Target, the SseB protein N-terminal domain-containing protein from Gimesia panareensis (possibly one domain of it): MTLNEVLAKYKDSPVGVSIVPMTRALENIEVYIPVLEAPSPETRKVTLKISKDKRGLSWAYFYTDRKEFSSAFPEGSKYVATPFKDAFNIIKSDSTFGGIFINRSPEMMYLIPKEVFDQVSETLDDKK

Starting minibinder, 63 residues: MTIRRVPLPDNPDDRAFREAIDEYVDVGEENGGDLNSPAVVALLRRIRRRFRRRARLAALAAS

Structure prediction before any mutation:
């Protein structure tokens, strides 16, 4: 099932129902992630563009295609493009992240709060 | 690897996303983290409706 098909099918479903099919749709997708500076091999640093929630936790932004990314950054932004699984694992490993905001358009947006991160990991690791 | 963070610029568009994030956090706390709560569904529908309205207004302004 494609990402567009999952988003349309589950648009009126709670995240506890939609998170598994969403993860299956995302697992083979490269996501665009806005950064302030390109990664440096010497320092191994990356600087993510984020928002803080009211708890003080960071939310990362992932974009599943260039149309969504260009909509968010019409004048451009530096980015990294990486498999969703790799980016997700980095975010999950840092307890100061509160979630991931996927995309921007009303048809393609999806929020992954930290409360479902374990379900995402279980789905990504599932041998089906 | 070291993950550093910088906030997105404070403009009306980015403020709308921050507001949506905070609403989602509030609904989660009010429902004890219940991911299947009807309140979560209602919130997500409201957020999408708000963003669709913003997109329609932007398209009108461009015409």
């Amino acid at each position: 099932m494609t990402l567009n098909e999952v988003l349309a099918k589950y648009k009126d479903s709670p995240v506890g129902v939609s998170i598994v099919p969403m993860t299956r749709a995302l697992e083979n997708i490269e996501v665009y992630i806005p950064v302030l500076e390109a990664p440096s091999p010497e320092t191994r640093k990356v600087t993510l563009k984020i928002s803080k929630d009211k708890r003080g936790l960071s939310w990362a932004y992932f974009y599943t295609d260039r149309k969504e990314f260009s909509s968010a950054f019409p004048e451009g932004s530096k980015y990294v493009a990486t498999p969703f699984k790799d980016a997700f694992n980095i975010i999950k490993s840092d307890s100061t992240f509160g979630g991931i905001f996927i995309n921007r358009s009303p048809e393609m947006m999806y929020l992954i709060p930290k409360e479902v991160f374990d379900q995402v990991s279980e789905t990504l690791d599932d041998k089906k | 690897m070291t993950i550093r963070r910088v906030p997105l610029p404070d403009n009306p568009d980015d403020r709308a996303f921050r507001e949506a994030i905070d609403e989602y956090v509030d609904v989660g706390e009010e429902n004890g983290g219940d991911l299947n709560s009807p309140a979560v569904v209602a919130l997500l529908r409201r957020i999408r409706r708000r963003f669709r309205r913003r997109a329609r207004l932007a398209a009108l302004a461009a015409s």

The binder began with its N-terminal strand paired, backbone to backbone, with the target strand running from R44 to I50. Its first helix lay across target D53, W59 and F101, the following loop sat near target P14 and E115, and its second helix reached target D12 and M109. All structures and binding changes described here came from computation, and none was observed in an experiment.

The first design changed S to Q at position 63, and the predicted effect was positive. Neither side chain at the binder's C-terminus kept a steady contact with the target, so the interface offered no explanation. Q63 was carried forward.

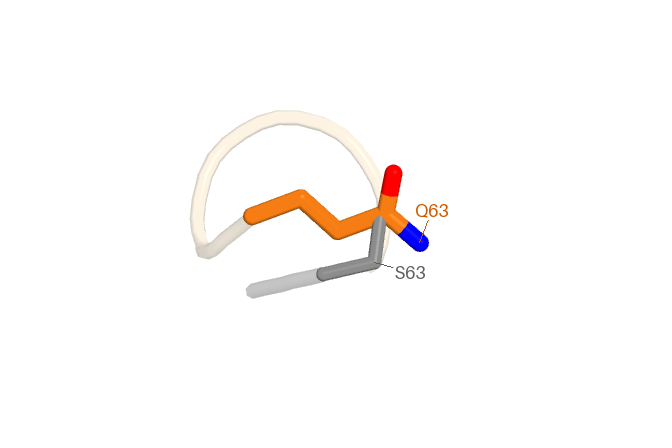
S to Q at position 63, with the old side chain gray and the new one orange; target residues, blue in these close-ups, are too distant to be drawn. In every panel, a dashed line is a polar contact in that particular model; only those that persist from model to model count as bonds in the text.

L to Y at position 35, in the binder's loop, was expected to enhance affinity over the running best. The leucine had rested on target V15, whereas the tyrosine lay against P113 and E115. Binder Y24 and V25 also picked up target W59, and binder E29 formed a salt bridge with target R55. Aromatic rings pack well on proline, which may have helped seat the neighboring helix. Y35 stayed.

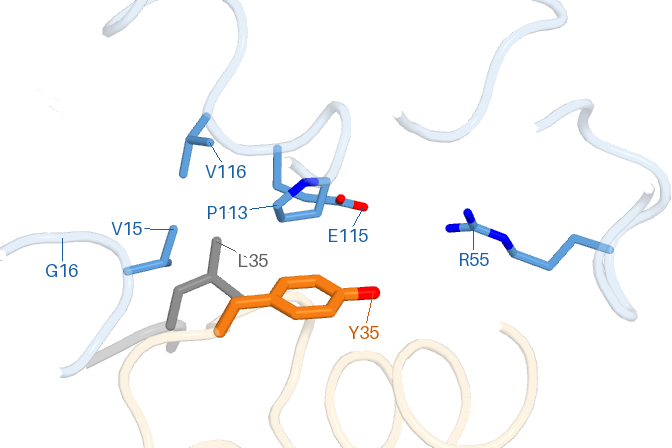
L to Y at position 35, with target V15, P113 and E115.

Next came R to F at position 5 with F to K at position 17, and predicted affinity was essentially unchanged. On the strand, F5 added packing on target L48 but gave up the salt bridge to D94 and hydrogen bond to T96. On the first helix, K17 traded target R104 for Y61 and a hydrogen bond to Y63. Gains and losses may have canceled, and neither mutation was kept.

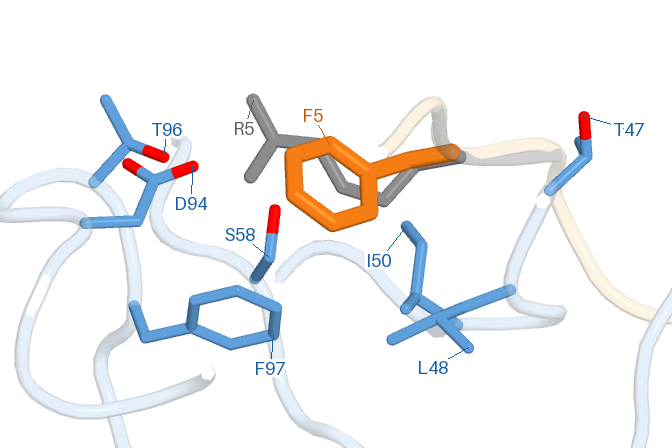
R to F at position 5, with target L48, I50, D94 and F97.

For D to A at position 13 plus L to Y at position 44, the predicted effect was positive. Position 13 only grazed target R104 either way. In the second helix, L44 had hardly reached target L111, while Y44 hydrogen-bonded to the backbone of target M109. That bond was the likelier contributor, though neither mutation was tested alone. Both entered the running best.

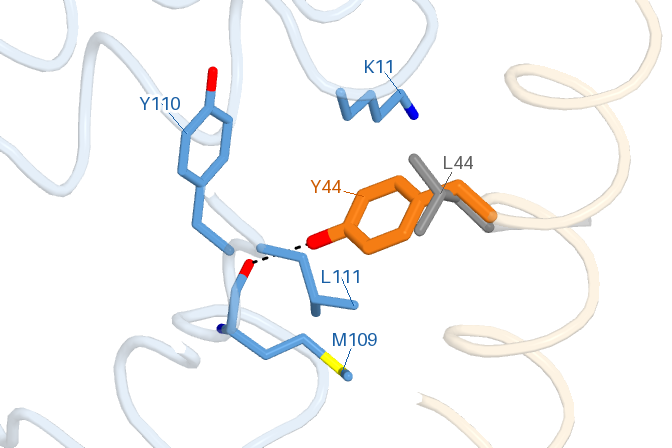
L to Y at position 44, with target M109, Y110 and L111.

Changing T to E at position 2 and N to D at position 36 made no appreciable difference to predicted affinity. E2 kept the strand's backbone bonds to target R44 and V46 and leaned on K45, while D36 stayed by target P14 and G16 much as the asparagine had. Both were left behind.

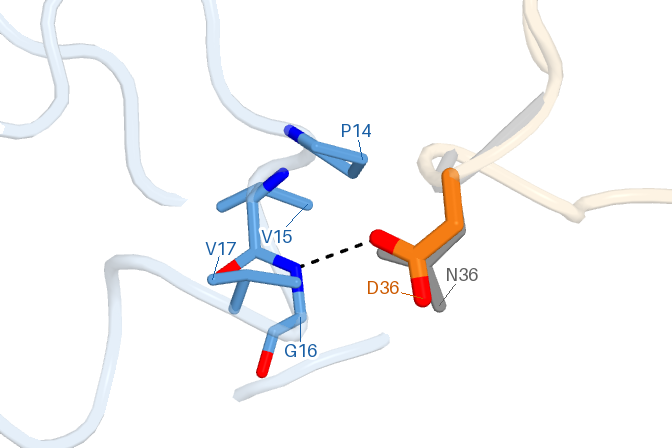
N to D at position 36, with target P14, V15 and G16.

A design combining R to G at position 4, I to F at position 21 and D to R at position 22 was expected to reduce affinity sharply. The complex could not be modelled reliably, so the new contacts were unknown. Glycine could have loosened the strand pairing, phenylalanine could have crowded the spot by target W59 and F101, and arginine could have repelled target K54. All were discarded.

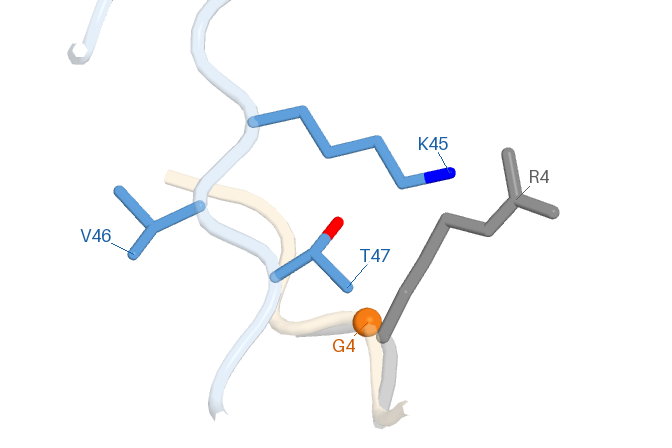
R to G at position 4, with target K45, V46 and T47.

With R to L at position 5 and Y to L at position 35, the predicted effect was strongly negative. L5 packed on target L48, I50 and F97, as F5 had, without arginine's polar bonds. L35 returned to target V15, and binder Y24 and V25 lost target W59. Since the tyrosine had helped on its own, its removal was the main suspect. The running best stood.

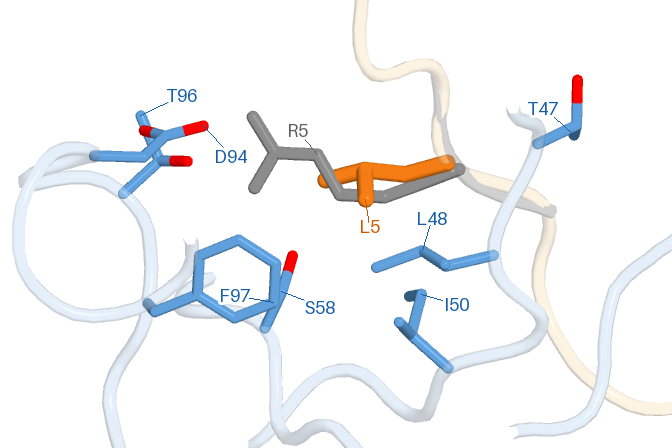
R to L at position 5, with target L48, I50, D94 and F97.

V to R at position 25 together with E to A at position 29, both in the first helix, was expected to reduce affinity. R25 kept target W59 and formed a salt bridge with E115, but lost D53 and R55 and sat near the like-charged K114. A29 could not maintain the salt bridge to target R55, which binder D26 took up. The new charge pairs apparently did not compensate, and the design was dropped.

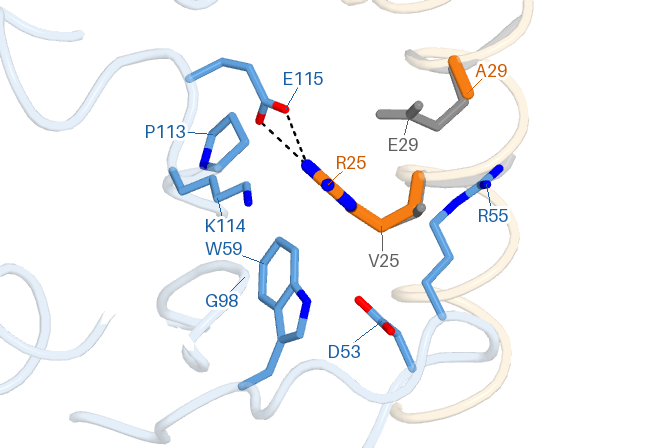
V to R at position 25 and E to A at position 29, with target R55, W59, K114 and E115.

The predicted effect of E to L at position 29 with R to F at position 45 was also negative, and large. L29 still touched target R55 but had no charge to pair with it. In the second helix, F45 only brushed target D12, the arginine's former partner. Losing salt bridges on both helices plausibly explained the drop, and neither mutation survived.

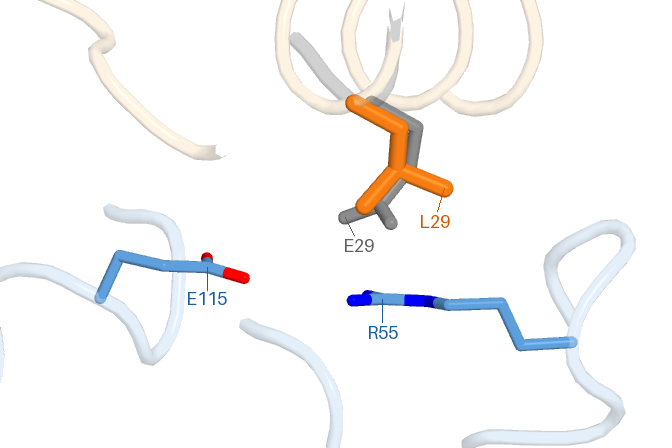
E to L at position 29, with target R55 and E115.

D to A at position 22 and E to K at position 29 were together expected to reduce affinity greatly. D22 had hydrogen-bonded to the backbone of target K54, and E29 had paired with target R55. Neither replacement held a steady contact. This basic target loop seemed to prefer acidic partners, so the aspartate and glutamate remained.

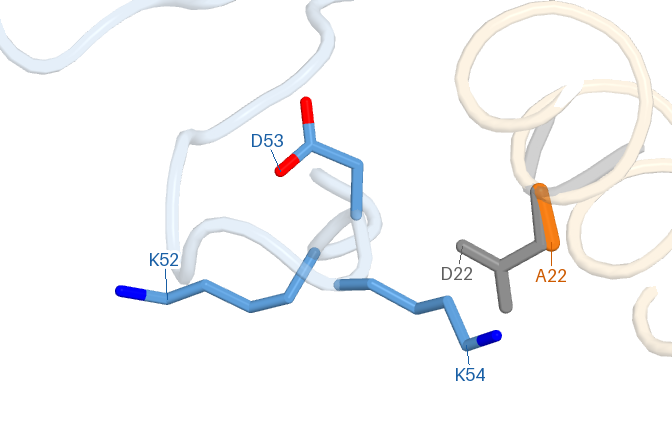
D to A at position 22, with target K52, D53 and K54.

Pairing D to N at position 14 with F to K at position 17 gave a positive predicted effect. N14 lost the aspartate's salt bridge to target R104. K17 again packed on target Y61 and F101 and hydrogen-bonded to Y63, while binder F51 gained target F101 and binder A55 gained target P106. Lysine's long chain and polar tip may suit this tyrosine-lined patch, although its earlier pairing had been neutral and it was never tested alone. Both were adopted.

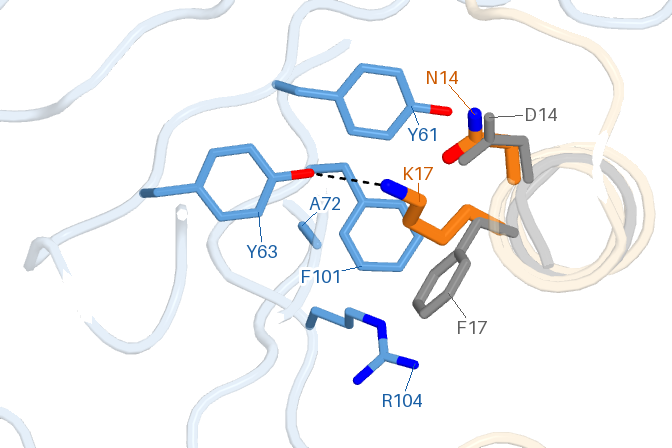
F to K at position 17 and D to N at position 14, with target Y61, Y63, F101 and R104.

On its own, V to N at position 25 was expected to reduce affinity. Asparagine hydrogen-bonded to target D53 but gave up valine's packing on R55 and W59. Like the earlier arginine result, this suggested that compact nonpolar packing was worth more here than a polar bond. V25 was retained.

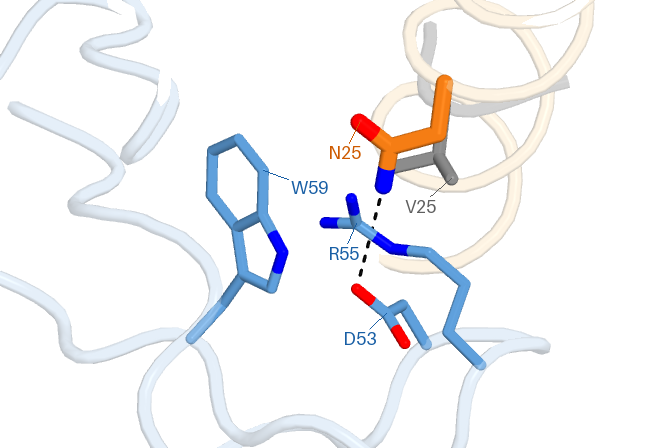
V to N at position 25, with target D53, R55 and W59.

K to L at position 17 combined with Y to L at position 35 had a strongly negative predicted effect. L17 stayed on target Y61 and F101 but could not hydrogen-bond to Y63. L35 left target P113, and once more binder Y24 and V25 came off target W59. That repeat supported a role for Y35 in positioning the helix, though L17 may have shared the cost. Both were rejected.

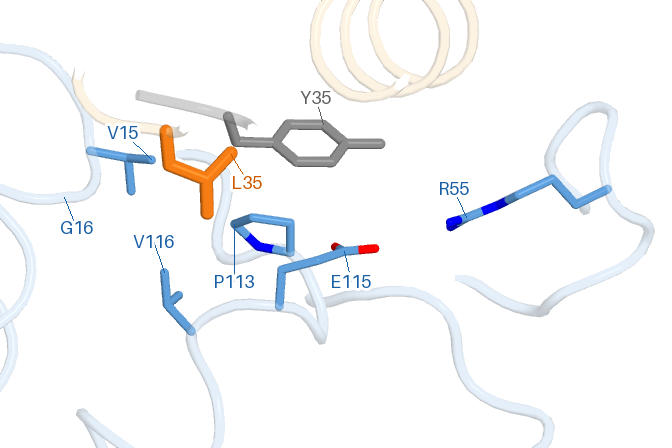
Y to L at position 35, with target V15, P113, E115 and V116.

For I to S at position 21, the predicted effect was negative. Isoleucine had spanned target D53, W59 and F101, while serine reached only W59, and binder F51 also lost target F101. Serine was probably too small and polar for this aromatic surface, and I21 stayed.

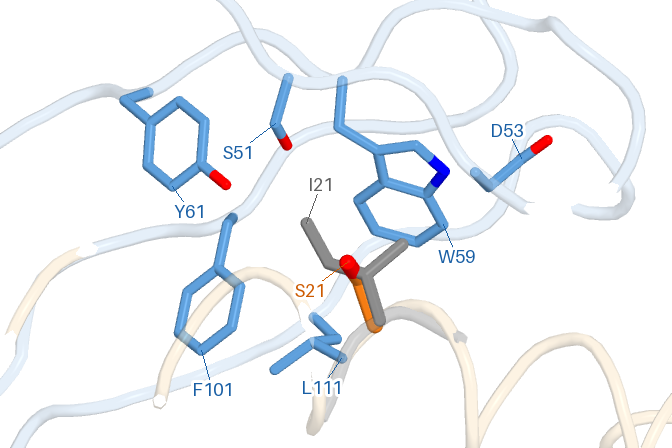
I to S at position 21, with target D53, W59 and F101.

R to Q at position 5 left predicted affinity about where it was. Glutamine preserved the packing on target I50 and F97 and the hydrogen bonds to S58 and T96, losing the salt bridge to D94. That bridge therefore looked dispensable, but the running best did not change.

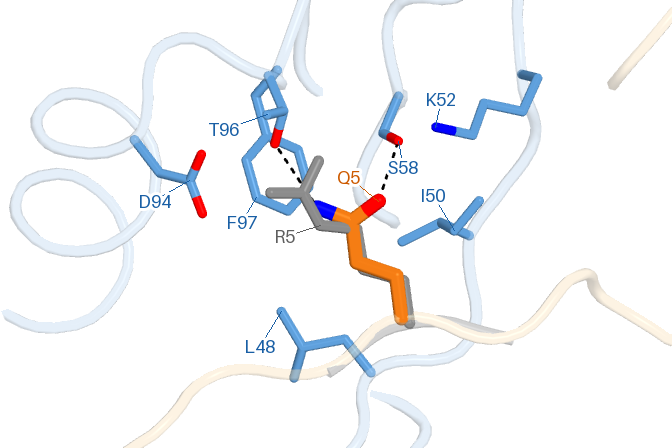
R to Q at position 5, with target I50, S58, D94, T96 and F97.

Together, R to V at position 5, A to D at position 13 and L to T at position 43 were expected to enhance affinity. V5, a good strand former, kept target I50 and F97 without any of arginine's polar bonds. The restored D13 formed a salt bridge with target R104, perhaps filling the role D14 had vacated. Position 43 made no steady target contact before or after. The credit could not be divided, and all three were kept.

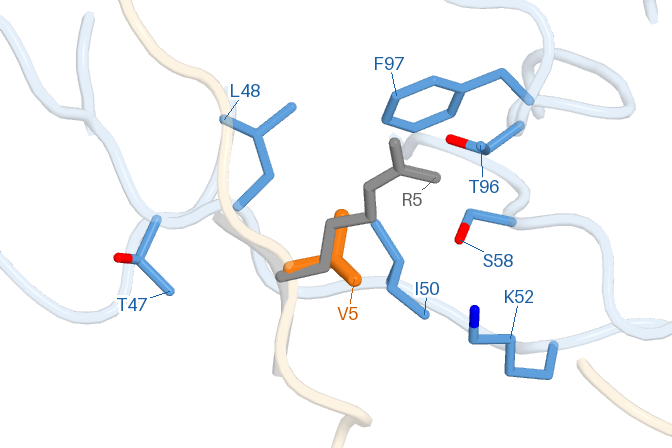
R to V at position 5, with target L48, I50 and F97.

That design was the best overall, with a confidently modelled interface and predicted binding far better than at the start. It differed from the starting binder by V5, N14, K17, Y35, T43, Y44 and Q63.

Final sequence: MTIRVVPLPDNPDNRAKREAIDEYVDVGEENGGDYNSPAVVATYRRIRRRFRRRARLAALAAQ

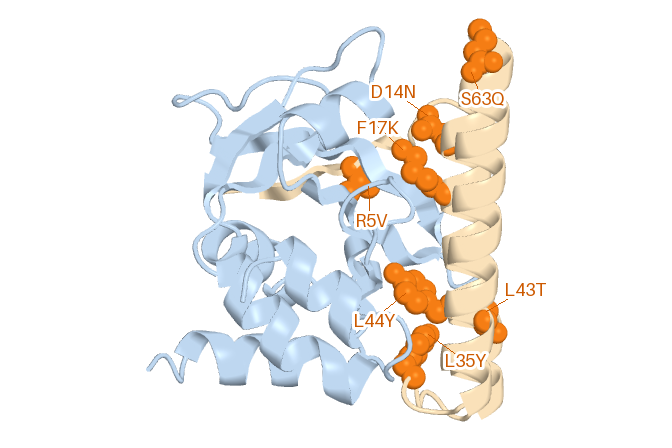
The final complex, with the target pale blue, the binder pale orange and side chains that differ from the start as orange spheres.

Against this target, the predictions favored a binder strand paired along target R44 to I50, with position 5 covering I50 and F97 and needing no charge. They favored nonpolar I21 and V25 against target W59, and a tyrosine at position 35 against target P113. With less certainty, because these changed only in combination, they favored acidic residues at 22 and 29 facing target K54 and R55, D13 by target R104, R45 by target D12, and hydrogen bonds from K17 to target Y63 and from Y44 to the target M109 backbone. They argued against polar replacements at 21 or 25, leucine at 35, and combinations that removed the acid at 22 or 29.